Interviewer: The target is the uncharacterized protein aq_532 from Aquifex aeolicus.

Target sequence: SDYLLRAESLFSQLKDANAKEETPYLYGKVKGYYEAIKLYAVEYKEDRIKTLFTLMSKNTKKAVRGAYTEREPLTELITFEPRVYFEEYCDGIMDECFYEKHYEKEKFIELVDYFSLKRRVEFLRNHEGKYCAPFDFGMAEALFNAVSLELMQEKPDEKVLIALREKLEPILVMAEEKLRYAMKKELPCYRNRLSEHIGYWKP

Starting antibody Fv, numbered sequentially along each chain: VH: QVTLKESGPTLVKPTQTLTLTCTFSGFSLSTFGMGVAWIRQPPGKALEWLAHIYWDDEEDYYPALKNRLTITKDTSKNQVVLTMTNMDPVDTATYYCARIEGYYDSSGPFDYWGQGTLVTVSS VL: EIVLTQSPDFQSVTPKEKVTITCRASQSIGDYIHWYQQKPDQYPKLLIKYASESISGVPSRFSGSGSGTDFTLTINSLEAEDAATYYCQQSYSWPYTFGQGTKVEIK

Co-folded model of the target and the binder:
């Protein structure tokens, strides 16, 4: 319960800085971490709450700074990189052998469709999601980070993973729809920002 | 266990640049949530926070001194460096480095302090 | 910036008596207040974090209370070794600030 008092402090700081309007991506990210913390509070996972709260606090400070400096950086993306291994299968006579690819924690990866989530979040991150769907993208990115952190645990919690995925999916869809619309209509958030970002083939 | 120690010149002339190094042990700035701050105390006066830097390279400065301060870290050496330009006699103070315990909340207290180093600014 | 005003500035107290030091913030800061002890010619030492949370190794006679704008550090039975200057410090918002200090002496 003490995290609630400190979370109210953080939201007061965001309100004082008008972060919802000035730094909507970071504001969304703070909200996403808060939603993840609330899911863990139901399961009484104090250590995971502390880790997520540290991220929430840091992103709050970045949002407040960004509101005053009119700059809003992308912040952390946390990805789980499972080990890959191969199982060899041979028939009883040993005439033919073939290989089957496996991942560590494969059951949990499949439970949340992790590789799909990763690709979708990375697409938004690399294609102006911060500008065209800042709040939804920020919130989705934080919830995705919470999924990654859970998968990194020695024993991932299935109930938490399901809850995180259920909260993440609609937010991610909304961010994707906003970006797709902006691309189709060539809105300033997409069009103008392409010329400001390096990395596409045209210098 | 956890220790911090400040090093650098104890006498500086007006307009010179002060460079102070904080060397610490018992923790690392690669550890999630950790930070190091610089705080000064003019003789007989209250403590004054100057700057801090965190494990993720985020740095903040006291606004009135922002243009005079630079904080950097070398995680491999367990060192944090404060540079303060255009020193003036009013900057005479004991300078401390301290750890910020930010695992639970990055706005945590200064839980371990160095012994401090007195820097006198005089011609 | 948030101003912390301590009261009293100075206090001379008979051993074994109760000492009360207050810190008032210029705006609500939740429980983001921390208390430090600084003995003469020494570095500050953290006594209480987050208004009331105890620190390992700090004698139990030290306690803190309050939230919002009004905070109190209490020394229930003053010992000779407690003669020091005490500071409150807020970490609610940047820049972080300290109170002006309260000097406690043994009478």
């Amino acid at each position: 319960s003490d995290y609630l008092l400190r979370a109210e402090s953080l939201f007061s700081q965001l309100k004082d800085a008008n972060a919802k309007e000035e730094t909507p991506y970071l504001y969304g990210k703070v909200k996403g971490y808060y939603e993840a913390i609330k899911l863990y509070a139901v399961e009484y996972k104090e250590d995971r709450i502390k880790t997520l709260f540290t991220l929430m606090s840091k992103n709050t400070k970045k949002a407040v700074r960004g509101a005053y400096t009119e700059r809003e950086p992308l912040t952390e993306l946390i990805t789980f990189e499972p080990r890959v291994y191969f199982e060899e299968y041979c028939d009883g006579i040993m005439d033919e052998c073939f290989y089957e690819k496996h991942y560590e924690k494969e059951k949990f990866i499949e439970l949340v469709d992790y590789f799909s989530l990763k690709r979708r979040v990375e697409f938004l991150r690399n294609h102006e999601g911060k500008y065209c769907a800042p709040f939804d993208f920020g919130m989705a990115e934080a919830l995705f980070n919470a999924v990654s952190l859970e998968l990194m645990q020695e024993k991932p919690d299935e109930k938490v993973l399901i809850a995180l995925r259920e909260k993440l999916e609609p937010i991610l869809v909304m961010a994707e729809e906003k970006l797709r619309y902006a691309m189709k209509k060539e809105l300033p958030c997409y069009r103008n920002r392409l010329s400001e970002h390096i990395g596409y083939w045209k210098p | 266990q956890v220790t911090l120690k400040e090093s650098g010149p104890t006498l500086v002339k007006p307009t010179q640049t002060l460079t102070l190094t904080c060397t610490f042990s018992g923790f690392s700035l690669s550890t999630f949530g950790m930070g190091v701050a610089w705080i000064r105390q003019p003789p007989g006066k209250a403590l004054e926070w100057l700057a801090h830097i965190y494990w993720d390279d985020e740095e903040d400065y006291y606004p009135a001194l922002k243009n005079r301060l630079t904080i950097t870290k070398d995680t491999s050496k367990n060192q944090v460096v404060l540079t303060m330009t255009n020193m003036d006699p009013v900057d005479t103070a004991t300078y401390y480095c301290a750890r910020i315990e930010g695992y639970y909340d990055s706005s945590g207290p200064f839980d371990y302090w160095g012994q401090g180093t007195l820097v006198t600014v005089s011609s | 910036e948030i101003v912390l005003t301590q009261s009293p500035d100075f206090q001379s107290v008979t051993p074994k008596e109760k000492v009360t030091i207050t810190c008032r913030a210029s705006q609500s800061i939740g429980d983001y207040i921390h208390w430090y002890q600084q003995k003469p010619d020494q570095y500050p030492k953290l006594l209480i974090k987050y208004a009331s949370e105890s620190i390992s190794g700090v004698p139990s006679r030290f306690s803190g209370s309050g939230s919002g704008t009004d905070f109190t550090l209490t020394i229930n039975s003053l010992e000779a070794e407690d003669a020091a200057t005490y500071y409150c410090q807020q970490s609610y918002s940047w820049p972080y600030t300290f109170g002006q200090g309260t000097k406690v002496e043994i009478k």

All structures and binding effects discussed here are computed, not measured.

Tell me whether the mutant with VH H52D/S107Q and VL Y96F is predicted to gain or lose affinity.

Designer: The starting antibody has no reliable placement on the target, so the old residues have no contacts to describe. Predicted affinity neither rises nor falls. This mutant is just as hard to place, and the start remains our reference, the best design so far.

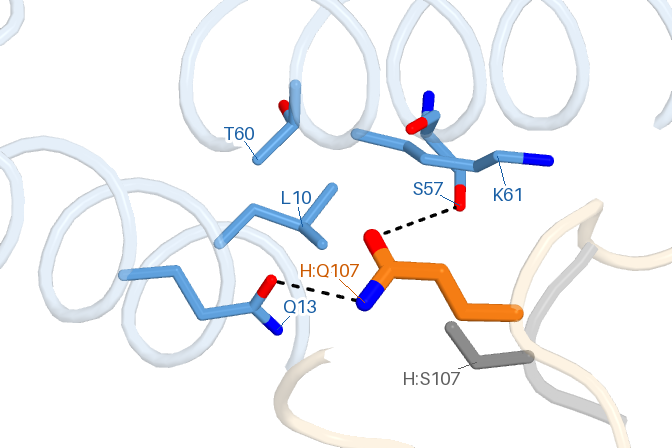
VH S107Q near target Leu10, Gln13, Ser57, Thr60 and Lys61, with the old side chain gray, the new one orange and target residues blue. These views use one predicted model apiece and draw its polar contacts as dashes; the text counts only contacts that most of the models share.

Interviewer: True or false: VH K66E with VL D31T/S93D would boost predicted affinity.

Designer: These change a VH framework residue and two VL loop residues, none with a known partner. False; predicted binding stays equally poor. The antibody becomes more acidic but still finds no definite site, so nothing is kept.

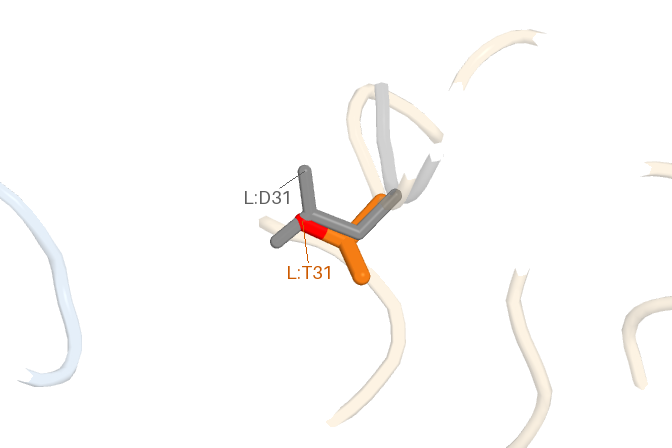
VL D31T, with the old binder overlaid on the new pose and no target residue near enough to draw.

Interviewer: Give a verdict on VH H52D with VL I55T/S93Y: tighter, looser or the same?

Designer: The old residues sit in CDR-H2, CDR-L2 and CDR-L3, again without assignable contacts. Far tighter, by prediction, and this becomes the reference. VL Tyr93 rests against target Gln13 and Val64, while VH Asp52 and VL Thr55 make no lasting contact. The ring may provide a surface that helps settle the antibody, but it cannot be credited separately.

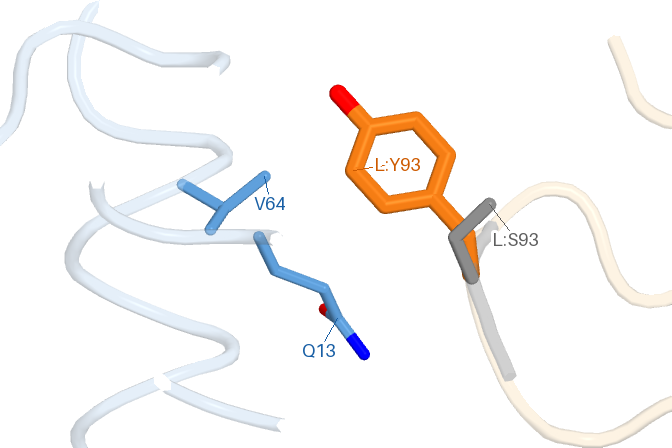
VL S93Y with target Gln13 and Val64.

Interviewer: Does VH D52W/Y54Q with VL D31Q/Y93I/W94Y gain or lose affinity?

Designer: In the reference, VH Asp52 has no steady partner and VH Tyr54 grazes target Lys58 and Lys61. VL Asp31 forms a salt bridge with target Arg6, VL Tyr93 meets target Gln13 and Val64, and VL Trp94 lies against target Arg65. The mutant loses predicted affinity and can no longer be placed reliably. Disturbing so many contacts together is a plausible cause, though no single mutation can be blamed. The reference stays.

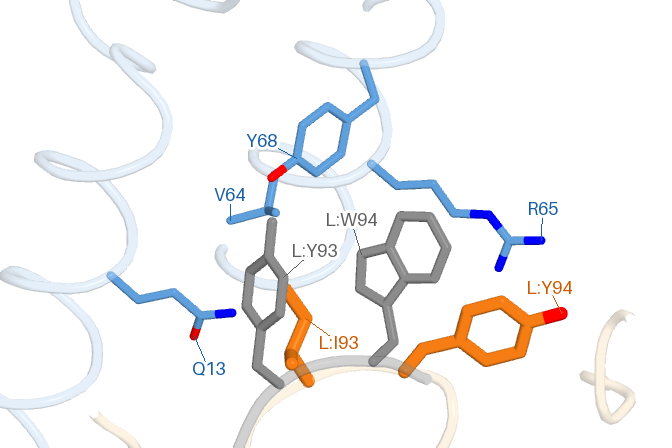
VL Y93I/W94Y with target Gln13, Val64, Arg65 and Tyr68.

Interviewer: True or false: VH D52H/E58D with VL D31T/T55I/Y93S would raise affinity.

Designer: This reverses the three kept mutations, including the VL tyrosine on target Gln13 and Val64. It also replaces VH Glu58, which leans on target Lys62, and VL Asp31, the partner of target Arg6. True; predicted affinity rises greatly. The new reference is simply the start plus VH E58D and VL D31T.

VH Asp58 packs against target Lys58 and Lys62 and forms salt bridges with target Lys58 and Arg65. VH His52 brushes target Lys61, and the mutated VL residues have no steady contacts. Elsewhere, VH Asp56 pairs with target Lys62, VH Asp60 loses its bridge to target Lys61, and VH Tyr103 shifts its hydrogen bonding from target Thr54 to Asp47 and Thr51. The shorter acid may seat CDR-H2 better on this basic patch, although its effect is not isolated.

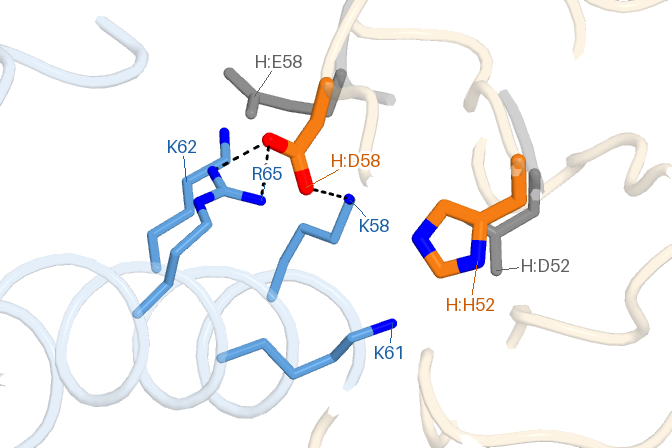
VH D52H/E58D with target Lys58, Lys61, Lys62 and Arg65.

Interviewer: Your verdict on VH K66E with VL S93T: tighter, looser or the same?

Designer: Neither old residue holds on to the target. Looser, the prediction says, so both mutations are dropped. VH Glu66 makes no steady contact, VL Thr93 just reaches target Val64, and VL Trp94 picks up target Tyr68. These contacts do not explain the loss.

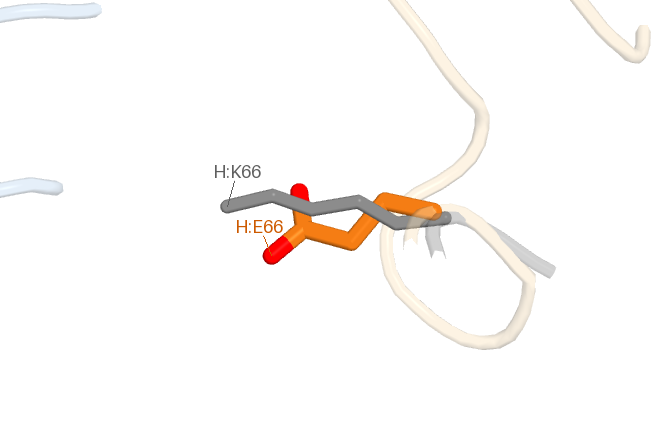
VH K66E, with no target residue close enough to show.

Interviewer: Tell me whether VH F32Y gains or loses affinity.

Designer: VH Phe32, in CDR-H1, nestles against target Thr51, Thr54 and Leu55. The mutant loses a great deal of predicted affinity and has no dependable pose. Only a hydroxyl is added, which suggests that this patch lacks the room or the hydrogen-bond partner for it. Phenylalanine stays.

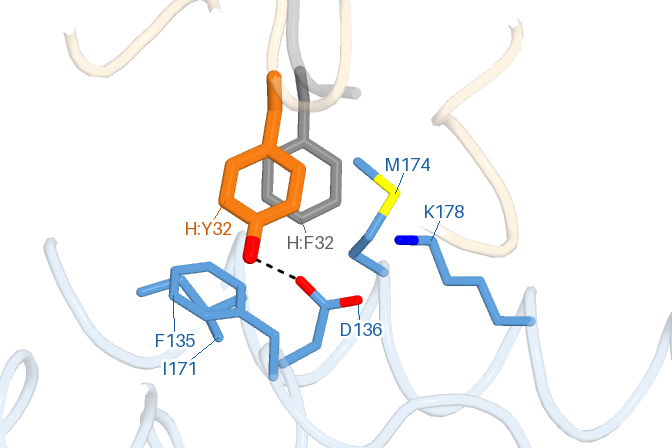
VH F32Y, with the old binder overlaid on the new pose, beside target Phe135, Asp136, Ile171, Met174 and Lys178.

Interviewer: True or false: VH H52D with VL I55T/S93Y would boost the current reference's affinity.

Designer: Of the old residues, only VH His52 reaches the target, lightly, at Lys61. False; predicted affinity falls sharply, and the reference stays. VH Asp52 keeps that light touch, VL Tyr93 lies on target Val64 and Tyr68, and VH Asp58 and Asp60 gain bridges to target Lys61. However, VH Tyr54 loses contacts with target Lys58 and Lys61, and VH Trp55 comes off target Thr54. Those losses may outweigh the gains. The same mutations help the starting antibody in the predictions, so their value depends on the background.

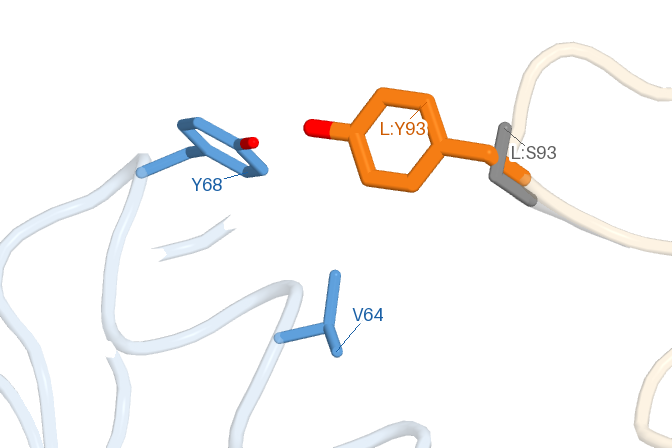
VL S93Y with target Val64 and Tyr68.

Interviewer: Tighter, looser or the same for VH S106A/S107Q with VL W94L?

Designer: In CDR-H3, VH Ser106 hydrogen-bonds to target Ser57 and the backbone of target Lys58, and also packs against that lysine. VH Ser107 skims target Lys61, and VL Trp94 has no steady partner. Tighter, as modelled, and all three mutations enter the reference.

VH Ala106 keeps a backbone hydrogen bond to target Ser57 and fits against both Ser57 and Lys58. The longer VH Gln107 hydrogen-bonds to target Gln13. VL Leu94 rests on target Lys61, which trades hydrogen bonds with VH Tyr54 and VL Tyr96 for salt bridges with VH Asp58 and Asp60. Any of these changes could contribute.

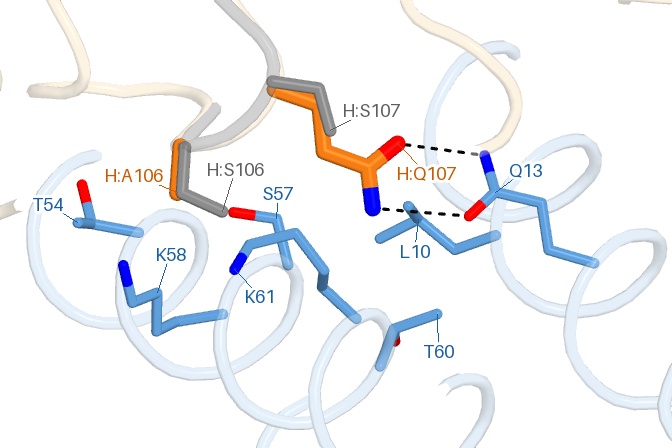
VH S106A/S107Q with target residues including Gln13, Ser57, Lys58 and Lys61.

Interviewer: Does VH Q107H gain or lose affinity?

Designer: It replaces the glutamine bonded to target Gln13. Neither; predicted affinity is about unchanged, and glutamine stays. Histidine preserves the bond and adds packing against target Ser57 and Lys61, but VH Asp58 loses its bridge to that lysine. Gains and losses may roughly cancel.

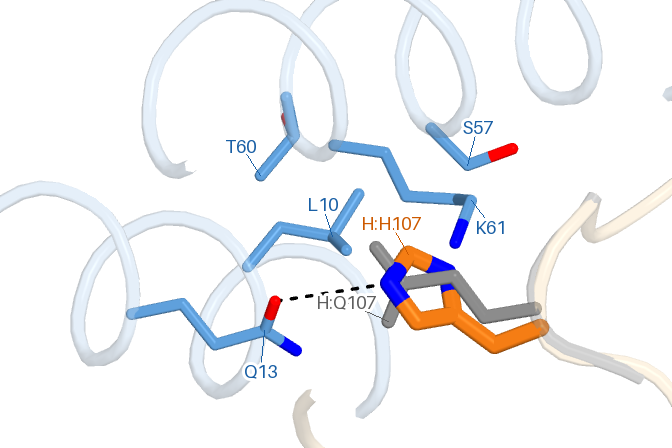
VH Q107H with target Leu10, Gln13, Ser57, Thr60 and Lys61.

Interviewer: True or false: VH M34V with VL I55T would increase affinity.

Designer: These residues lie in CDR-H1 and CDR-L2, without lasting target contacts. False; computed affinity stays about level. Their replacements do not engage the target either, which probably explains the indifference. Neither is kept.

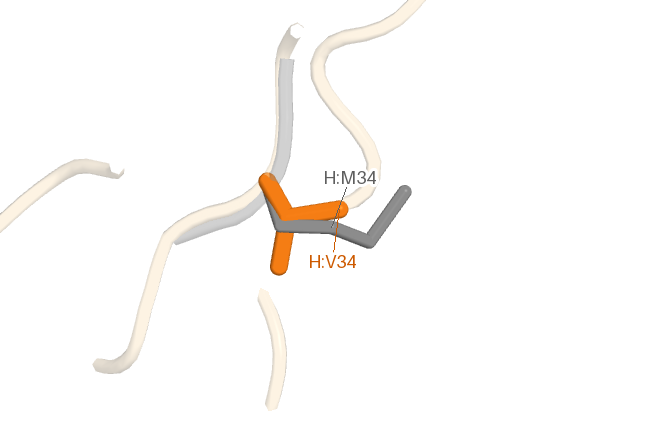
VH M34V, with no target residue within drawing distance.

Interviewer: Give a verdict on VL T31N: tighter, looser or the same?

Designer: VL Thr31 lightly touches target Ser9. About the same, by prediction, so the reference holds. Asparagine only grazes target Leu5 and Ser9. This position seems to lie at the rim, where either small polar residue will do.

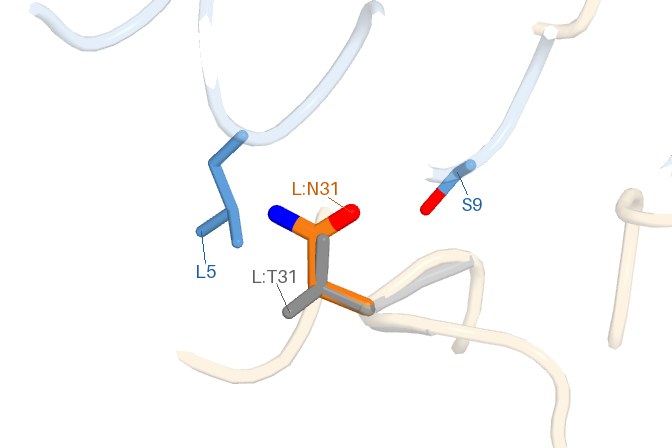
VL T31N with target Leu5 and Ser9.

Interviewer: Tell me whether VH A106S gains or loses affinity.

Designer: VH Ala106 sits against target Ser57 and Lys58, its backbone bonded to that serine. The mutant loses predicted affinity, so alanine stays. Serine regains its hydrogen bonds to target Ser57 and the Lys58 backbone but gives up packing on Ser57, and VH Tyr54 slips off target Lys58. This single reversal shows that alanine itself matters in the model. Perhaps the extra bonds do not repay the cost of stripping water from a hydroxyl.

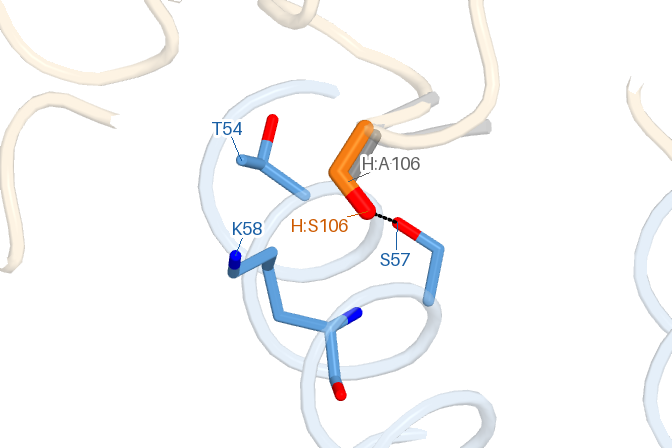
VH A106S with target Thr54, Ser57 and Lys58.

Interviewer: True or false: VH A106T would boost affinity.

Designer: It replaces the same alanine on target Ser57 and Lys58. False; predicted affinity goes down, and the reference is unchanged. Threonine also hydrogen-bonds to target Ser57 instead of packing on it, while VH Asp56 loses its bridge to target Lys58 and VH Asp105 leaves target Phe53. Together with the serine result, this suggests that the spot suits a plain methyl group better than a hydroxyl.

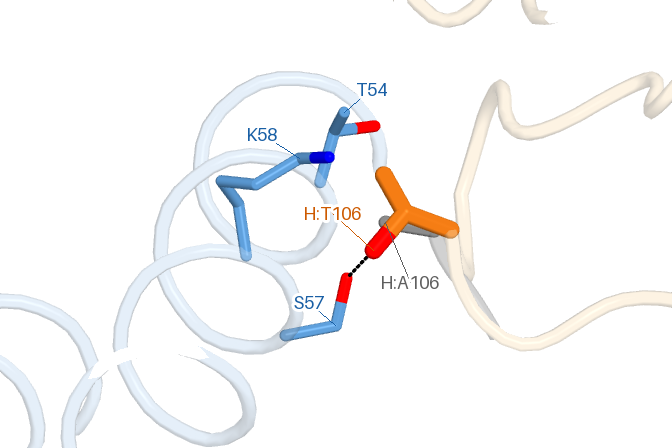
VH A106T with target Thr54, Ser57 and Lys58.

Interviewer: Which design comes out best overall?

Designer: The one carrying VH E58D/S106A/S107Q and VL D31T/W94L. It is predicted to bind far better than the start, with a confidently modelled interface.

Its sequence: VH: QVTLKESGPTLVKPTQTLTLTCTFSGFSLSTFGMGVAWIRQPPGKALEWLAHIYWDDDEDYYPALKNRLTITKDTSKNQVVLTMTNMDPVDTATYYCARIEGYYDAQGPFDYWGQGTLVTVSS VL: EIVLTQSPDFQSVTPKEKVTITCRASQSIGTYIHWYQQKPDQYPKLLIKYASESISGVPSRFSGSGSGTDFTLTINSLEAEDAATYYCQQSYSLPYTFGQGTKVEIK

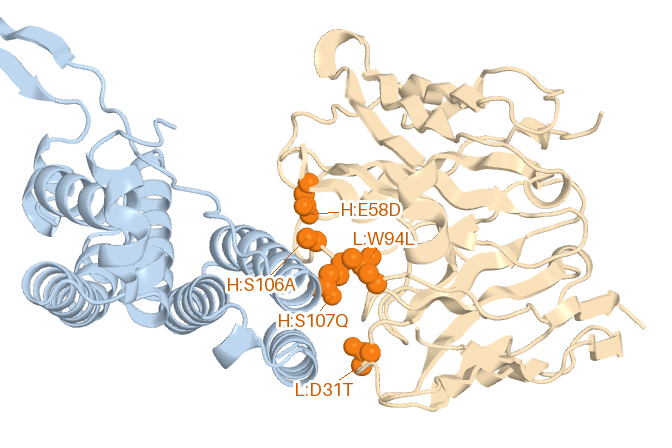
The whole final complex, with the target pale blue, the binder pale orange and side chains that differ from the start as orange spheres.

Interviewer: What does this target want from a binder?

Designer: The predictions favor acids facing its basic helical surface. Aspartates at VH 56, 58 and 60 together engage target Lys58, Lys61, Lys62 and Arg65, while VH Asp105 and VL Glu53 pair with target Arg6.

They also favor close packing around those charges: VH Phe32 on target Thr51, Thr54 and Leu55, VH Tyr54 and Trp55 on target Lys58, and VH Tyr103 and Tyr104 on target Lys50. VL Tyr92 engages target Ser9, Gln13 and Asp16, and VL Leu94 meets target Lys61, though most of these positions are not tested singly. VH 106 does best with small, nonpolar alanine, and VH 107 accepts glutamine or histidine as a hydrogen-bond partner for target Gln13.

The predictions argue against hydroxyls at VH 32 and 106, and against replacing many contacting residues at once. They offer little reward for modest changes at the rim, and an added hydrogen bond or salt bridge can be a poor trade when packing is lost with it.